# Side-chain replacements in a nanobody designed against an OmpA family protein

The target is an OmpA family protein, or possibly one domain of it: MIRALLLLLAMMAPAAAQLRDFSCVGAERLEGDAVSLDFQRGADRLTPEAIAVLAPLAESGKAAPERNFCVLGFAASPEGGAQTASRLAARRARAVALQLSQLGIERDRVRAEARTRGFSTPREGRGVDRRAGARIILLPLS

The starting nanobody, numbered sequentially rather than by an antibody scheme, is: QVQLVESGGGLVQAGGSLRLSCAASGSISRIVFMGWYRQAPGKQRELVAAITSEGIIVYADSVKGRFTLSRDNAKNTVYLQMNSLKPEDTAVYYCNVYERRSYWGQGTQVTVSS

Every structure and outcome here reflects how a prediction model sees the interface, and none comes from an experiment.

## Glutamate 99 to aspartate and serine 102 to leucine

These two CDR3 replacements are together expected to enhance affinity over the starting design. Position 99 has no lasting contact with the target in either form. The binder's Ser102 only grazes Glu49 and Val53 of a target helix, whereas Leu102 rests against both and against Ala52. Binder Phe33 and Ala50 also gain packing, while Trp104 loses some.

Leucine plausibly covers this largely nonpolar patch better than serine, although the two replacements cannot be credited separately. Both are carried forward into the reference, the best design so far, on which each new variant is built and against which it is judged.

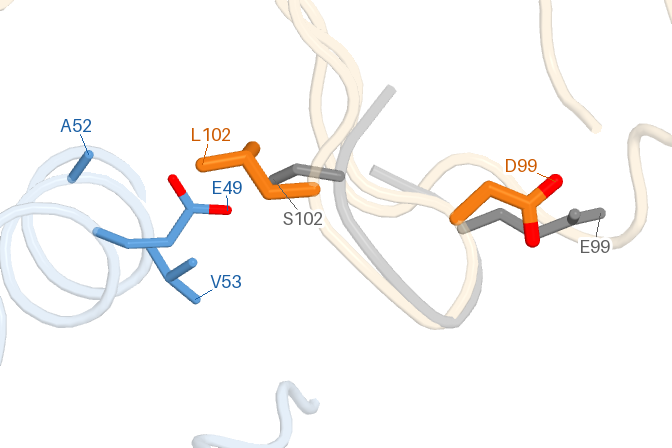
Serine 102 to leucine and glutamate 99 to aspartate, with old side chains in gray, new ones in orange, and target Glu49, Ala52 and Val53 in blue. The close-ups each come from a single predicted structure, whose polar contacts are dashed; a bond that most other predictions lack is treated as absent in the text.

## Valine 58 to leucine and tyrosine 98 to methionine

This pair brings a large predicted loss and is discarded. In CDR3, Tyr98 lies against target Val35 and Val53 and hydrogen-bonds to the backbone of Ser36; methionine retains only the Val35 contact. In CDR2, Leu58 adds target Ala55 to the existing contact with Glu59. The nanobody shifts, gaining CDR2 contacts while its Leu47 and Leu102 lose packing on the helix. Either replacement could be responsible.

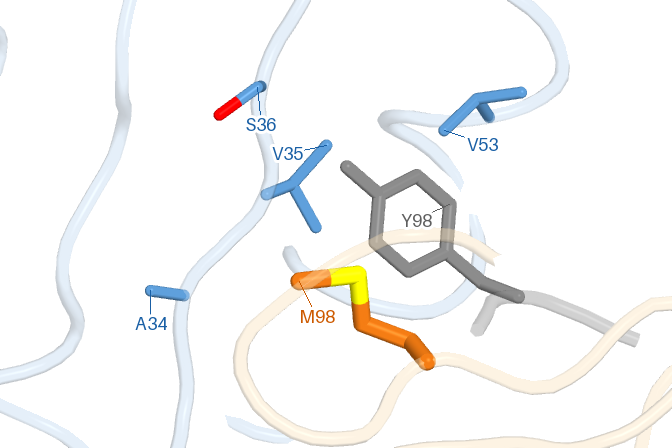
Tyrosine 98 to methionine, beside target Ala34, Val35, Ser36 and Val53.

## Phenylalanine 33 to tyrosine

With tyrosine at this CDR1 position, the nanobody is predicted to bind better. The binder's Phe33 rests on target Val53 and Pro56. Tyrosine stays against Pro56 and forms a hydrogen bond to the Val53 backbone, presumably through its added hydroxyl.

Binder Arg30, Val32 and Thr52 also gain contacts with the target loop spanning Glu31 to Asp33, while framework Tyr37 and Leu47 give up contacts with the helix. The ring appears to suit the nonpolar surface, with the hydroxyl providing a polar anchor. This variant becomes the reference.

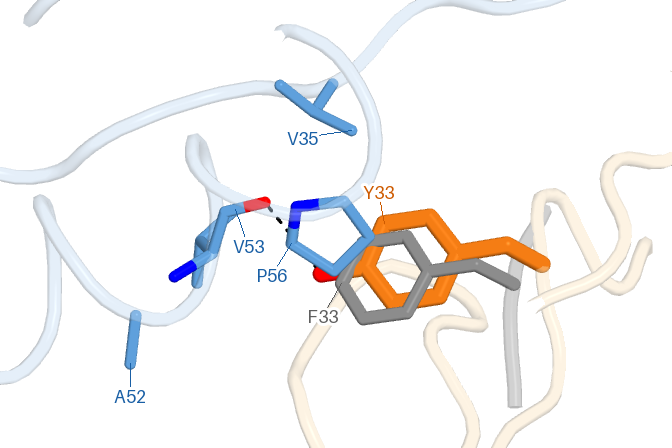
Phenylalanine 33 to tyrosine, with target Val35, Ala52, Val53 and Pro56.

## Tyrosine 33 to arginine

Predicted binding is much weaker with arginine, and the model cannot place the nanobody with confidence. Arginine can donate hydrogen bonds, but it probably makes a poor substitute for the ring against target Pro56 and brings a charge into nonpolar surroundings. Tyrosine stays.

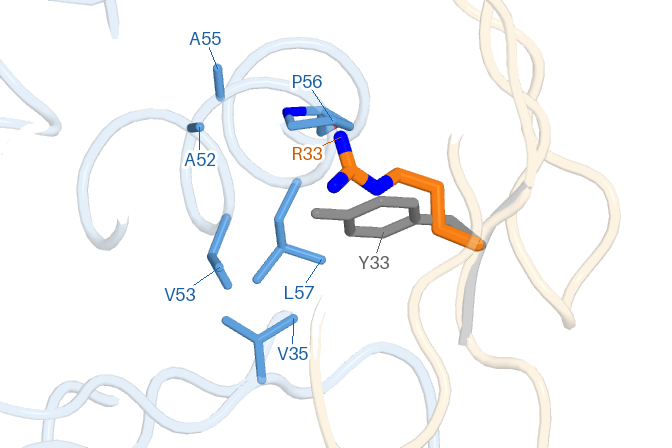
Tyrosine 33 to arginine, superposed on the reference pose near target Val35, Val53 and Pro56.

## Arginine 30 to histidine

This CDR1 replacement is expected to reduce affinity and is not kept. The binder's Arg30 both lies along target Glu31 and Gly32 and hydrogen-bonds to their backbone. Histidine preserves the hydrogen bonding but not the packing. Its shorter, mostly neutral side chain may be less suited to this acidic loop.

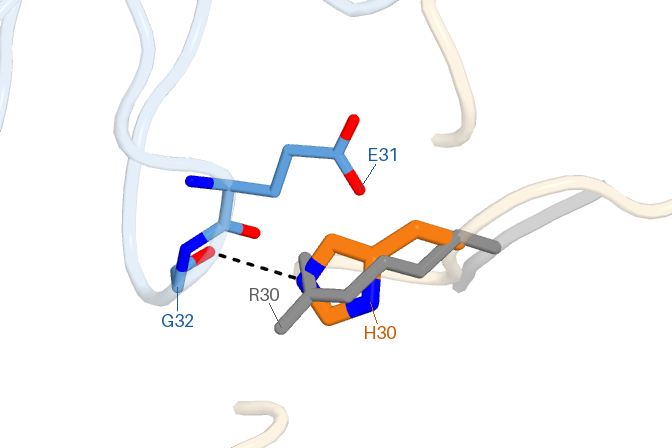
Arginine 30 to histidine, next to target Glu31 and Gly32.

## Serine 53 to asparagine

The asparagine variant is less likely to bind, by the model, so serine remains. In CDR2, Ser53 hydrogen-bonds to target Asp33, whereas asparagine finds no stable partner. The neighboring binder Thr52 loses its hold on Asp33 too. A short hydroxyl side chain seems to meet the aspartate at a distance and angle that the longer amide does not reproduce.

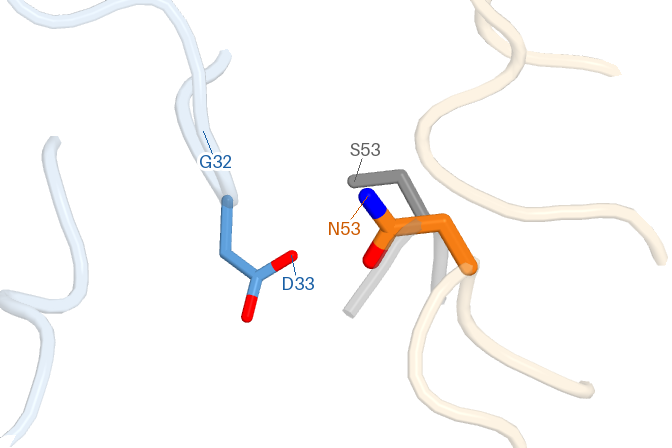
Serine 53 to asparagine, alongside target Gly32 and Asp33.

## Valine 32 to phenylalanine

A large predicted loss follows this CDR1 replacement, and no reliable binding arrangement emerges. The binder's Val32 sits against target Asp33, the residue that CDR2 also holds. An aromatic ring may be too bulky for this junction. The reference keeps valine.

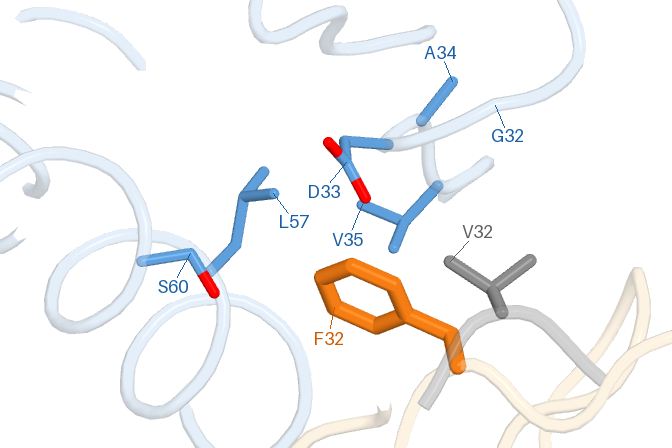
Valine 32 to phenylalanine, among target Gly32, Asp33, Ala34, Val35, Leu57 and Ser60.

## Arginine 30 to asparagine

Asparagine here is predicted to bind worse and is set aside. Where arginine grips target Glu31 and Gly32, it merely brushes Gly32. Binder Thr52 and Glu54 also lose hydrogen bonds to target Asp33, although Tyr37 returns to Ala52 on the target helix. As with histidine, the result suggests that arginine's reach, and perhaps its charge, helps secure the loop.

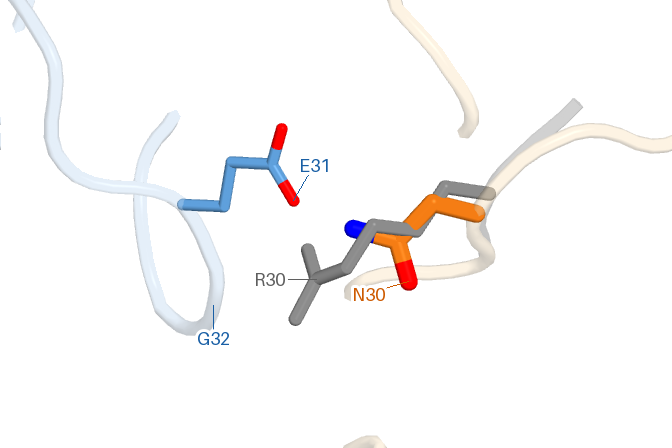
Arginine 30 to asparagine, near target Glu31 and Gly32.

## Valine 58 to leucine

On its own, this replacement is expected to reduce affinity sharply. The binder's Val58 touches target Glu59 and Ser60, while leucine touches Pro56 and Glu59, and the nanobody moves. Binder Arg30 gains a salt bridge to target Asp33 and Tyr37 regains Ala52, but Thr52 lets go of Asp33.

The longer side chain probably changes how CDR2 sits on the helix, which may also have contributed when it was paired with methionine 98. Valine is retained.

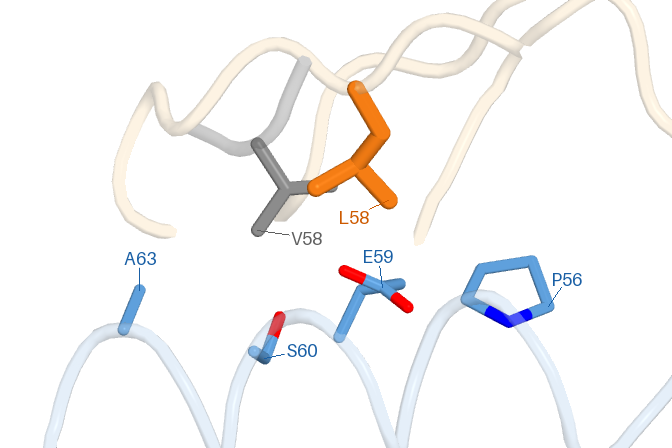
Valine 58 to leucine, with target Pro56, Glu59, Ser60 and Ala63.

## Arginine 30 to histidine and valine 32 to phenylalanine

Combined, these replacements make the nanobody far less likely to bind, by the model, which settles on no dependable placement. Both alter side chains that rest on the target loop from Glu31 to Asp33. Phenylalanine alone produces the same uncertainty, and histidine does not rescue it. Neither is adopted.

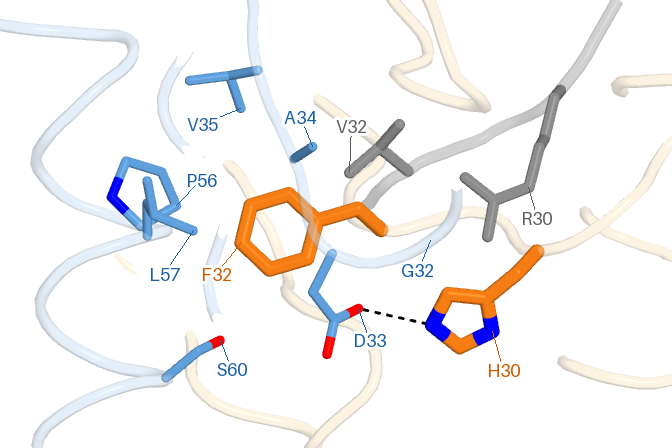
Valine 32 to phenylalanine and arginine 30 to histidine, near target Gly32, Asp33, Ala34 and Val35.

## Valine 32 to leucine

Predicted binding is far weaker with leucine, and the position of the nanobody is again uncertain. Leucine is nonpolar like valine, but longer and branched farther from the backbone. The fit against target Asp33 therefore seems to depend on shape as well as hydrophobicity, and valine stays.

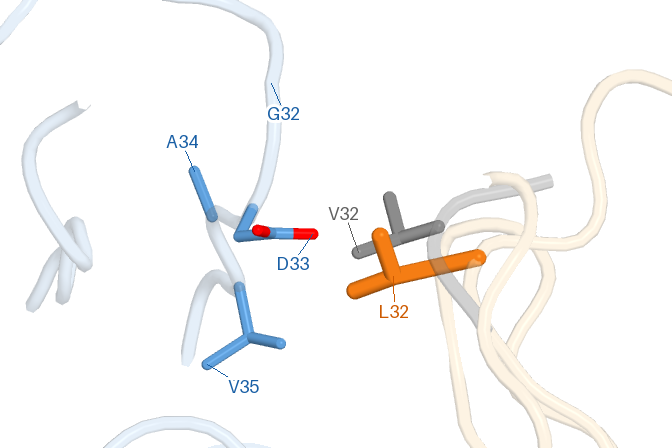
Valine 32 to leucine, beside target Gly32, Asp33, Ala34 and Val35.

## Tyrosine 98 to leucine

This variant is predicted to bind much worse and is dropped. The nanobody adopts a different orientation, in which Leu98 only skims target Ala34 and Leu57. Tyrosine's packing on target Val35 and Val53 and its hydrogen bond to the Ser36 backbone are gone. Leucine presumably lacks the reach and the polar tip needed to link strand and helix.

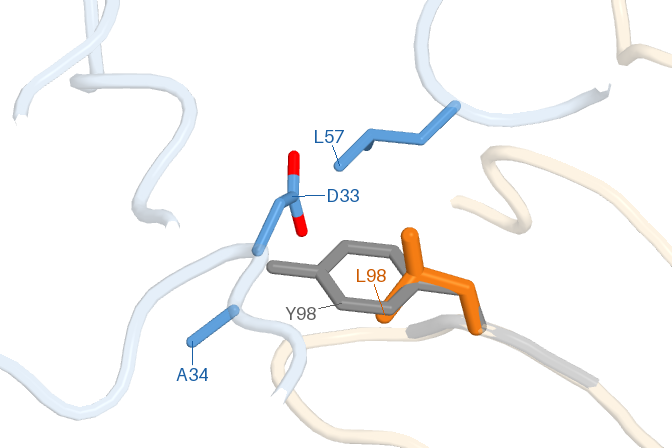
Tyrosine 98 to leucine, with the reference binder superposed on the variant's pose near target Asp33, Ala34 and Leu57.

## Tyrosine 98 to tryptophan

Tryptophan gives a large predicted loss, with no trustworthy model of the complex. It is aromatic and can donate a hydrogen bond, but its ring system is broader and its donor differently placed. It probably cannot both fit against target Val35 and Val53 and reach the Ser36 backbone. The reference is unchanged.

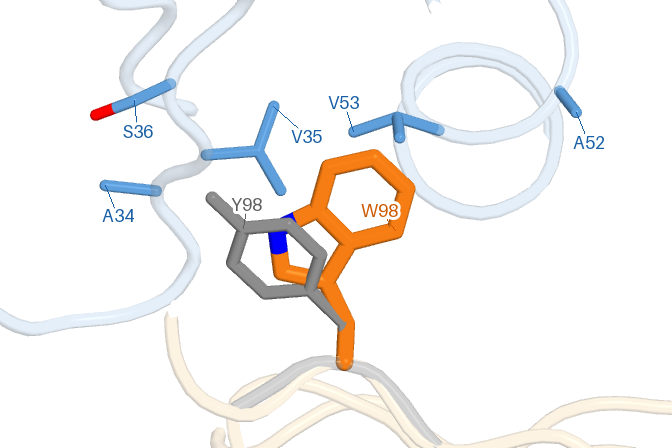
Tyrosine 98 to tryptophan, superposed on the reference pose near target Val35, Ser36 and Val53.

## Valine 32 to isoleucine

Isoleucine is expected to reduce affinity, though less severely than leucine or phenylalanine. Valine's packing on target Asp33 gives way to glancing contacts from Gly32 to Val35. Binder Thr52 and Glu54 lose hydrogen bonds to Asp33, while Tyr37 and Leu47 recover contacts with the helix.

Sharing valine's branching next to the backbone may soften the effect, yet even one extra carbon appears to loosen the hold on the loop. The replacement is not kept.

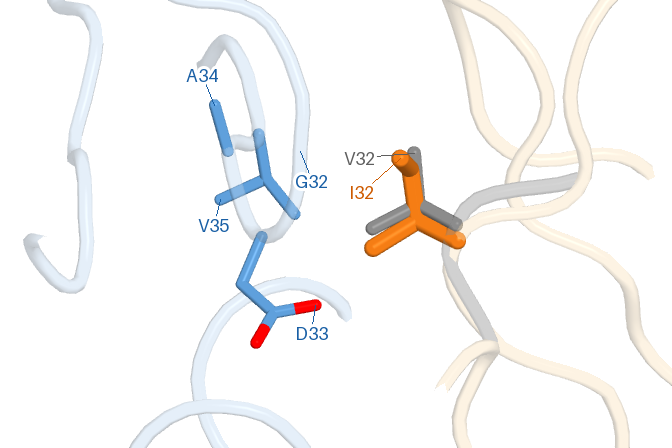
Valine 32 to isoleucine, with target Gly32, Asp33, Ala34 and Val35.

## Tyrosine 98 to methionine

With methionine as the only change, predicted binding is much weaker, and the model offers no convincing placement. A flexible thioether supplies neither a flat face for target Val35 and Val53 nor a donor for the Ser36 backbone. Together with leucine and tryptophan, it suggests that the site favors tyrosine's particular geometry. Tyr98 remains.

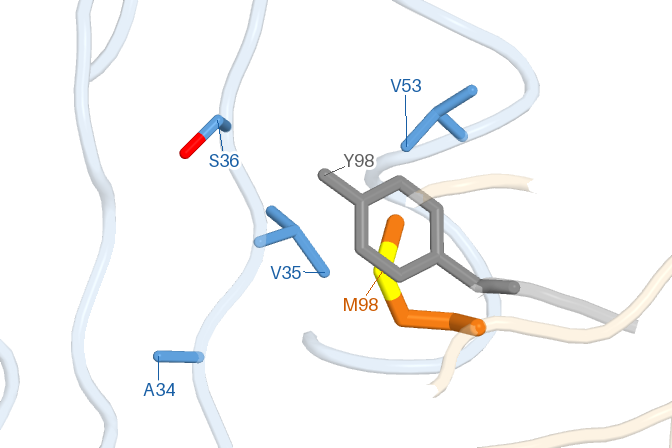
Tyrosine 98 to methionine, near target Ala34, Val35, Ser36 and Val53.

## Valine 32 to threonine and tyrosine 33 to glycine

These adjacent replacements are expected to reduce affinity greatly, and they leave the complex unresolved. Threonine keeps valine's shape but makes the side chain facing target Asp33 polar. Glycine removes both the ring on target Pro56 and the group thought to bond to the Val53 backbone. Their effects cannot be separated, and both are discarded.

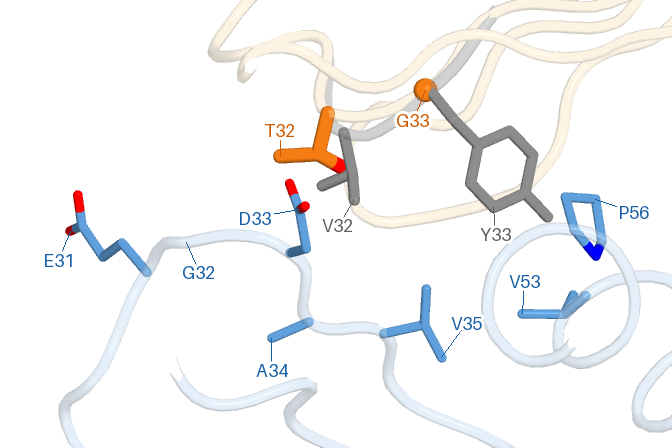
Valine 32 to threonine and tyrosine 33 to glycine, superposed on the reference pose near target Asp33, Val35, Val53 and Pro56.

## Valine 32 to arginine and arginine 101 to glutamate

The outcome is a large predicted loss, again without a well-defined complex. Arginine might seem a natural partner for target Asp33, but its bulk could be a problem, as with the other enlargements of binder Val32. In CDR3, Arg101 has no persistent target contact, although reversing its charge near an acidic surface could also matter. Neither can be singled out, and the reference stands.

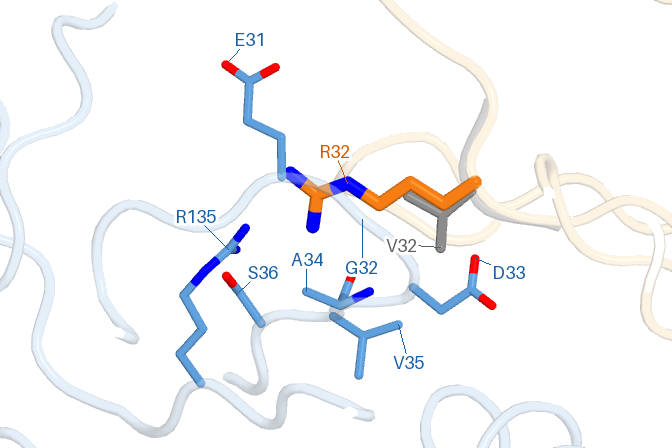
Valine 32 to arginine, superposed on the reference pose near target Glu31, Asp33, Val35 and Arg135.

## Isoleucine 57 to proline

This CDR2 replacement yields a predicted gain and is carried forward. Neither isoleucine nor proline makes steady contact with the target, so direct contacts do not explain the result. Elsewhere, binder Tyr33 gains packing on target Val35, Ala50 meets Pro56, and Tyr37 recovers its hydrogen bond to the Ala52 backbone, while Arg30 and Ile56 lose some packing. Proline restricts the backbone and may steady CDR2 in a favorable shape.

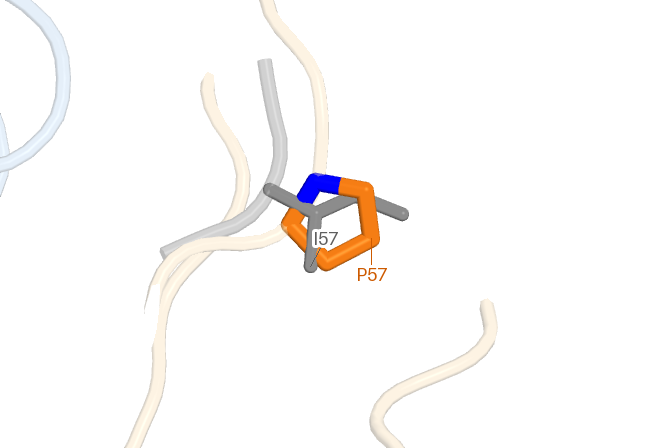
Isoleucine 57 to proline, with no target residue near enough to be drawn.

## The final design and the preferences of the target

The best design combines phenylalanine 33 to tyrosine, isoleucine 57 to proline, glutamate 99 to aspartate and serine 102 to leucine. It is predicted to bind far better than the starting nanobody, with a confidently modelled interface.

Its sequence is: QVQLVESGGGLVQAGGSLRLSCAASGSISRIVYMGWYRQAPGKQRELVAAITSEGIPVYADSVKGRFTLSRDNAKNTVYLQMNSLKPEDTAVYYCNVYDRRLYWGQGTQVTVSS

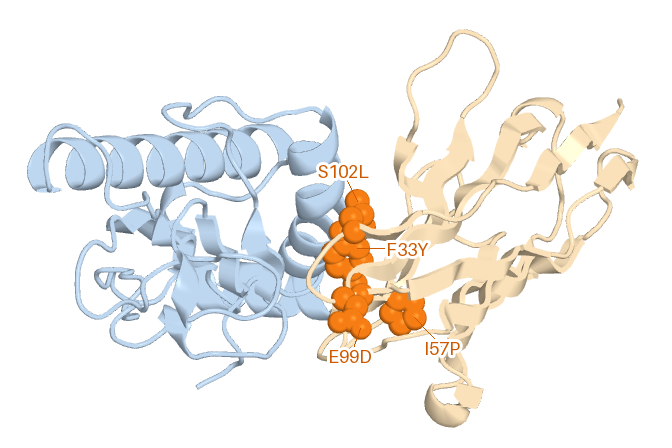
The final complex, with the target in pale blue, the binder in pale orange, and side chains that differ from the start as orange spheres.

On the target's strand and helix, the predictions favor tyrosine at binder positions 33 and 98, each combining nonpolar packing with a hydrogen bond to exposed backbone. Tyr33 covers target Val35 and Pro56 and bonds to Val53, while Tyr98 covers Val35 and Val53 and bonds to Ser36. Binder Leu102, introduced only alongside Asp99, extends the nonpolar cover to target Ala52. Compact Val58 suits the helix at target Glu59, and Pro57 appears to help indirectly.

At the target's acidic loop, the predictions favor a long arginine at binder position 30, a small branched valine at 32, and a short hydroxyl at 53. Binder Thr52 and the Glu54 backbone complete the hold on target Asp33, and the Glu54 side chain pairs with target Arg67, though these two binder positions are untested.

The changes to avoid, by the model, are larger side chains at binder positions 32, 53 and 58, shorter ones at 30, arginine at 33, and aliphatic residues or tryptophan at 98. Extra contacts on the helix do not appear to compensate for a loosened grip on target Asp33.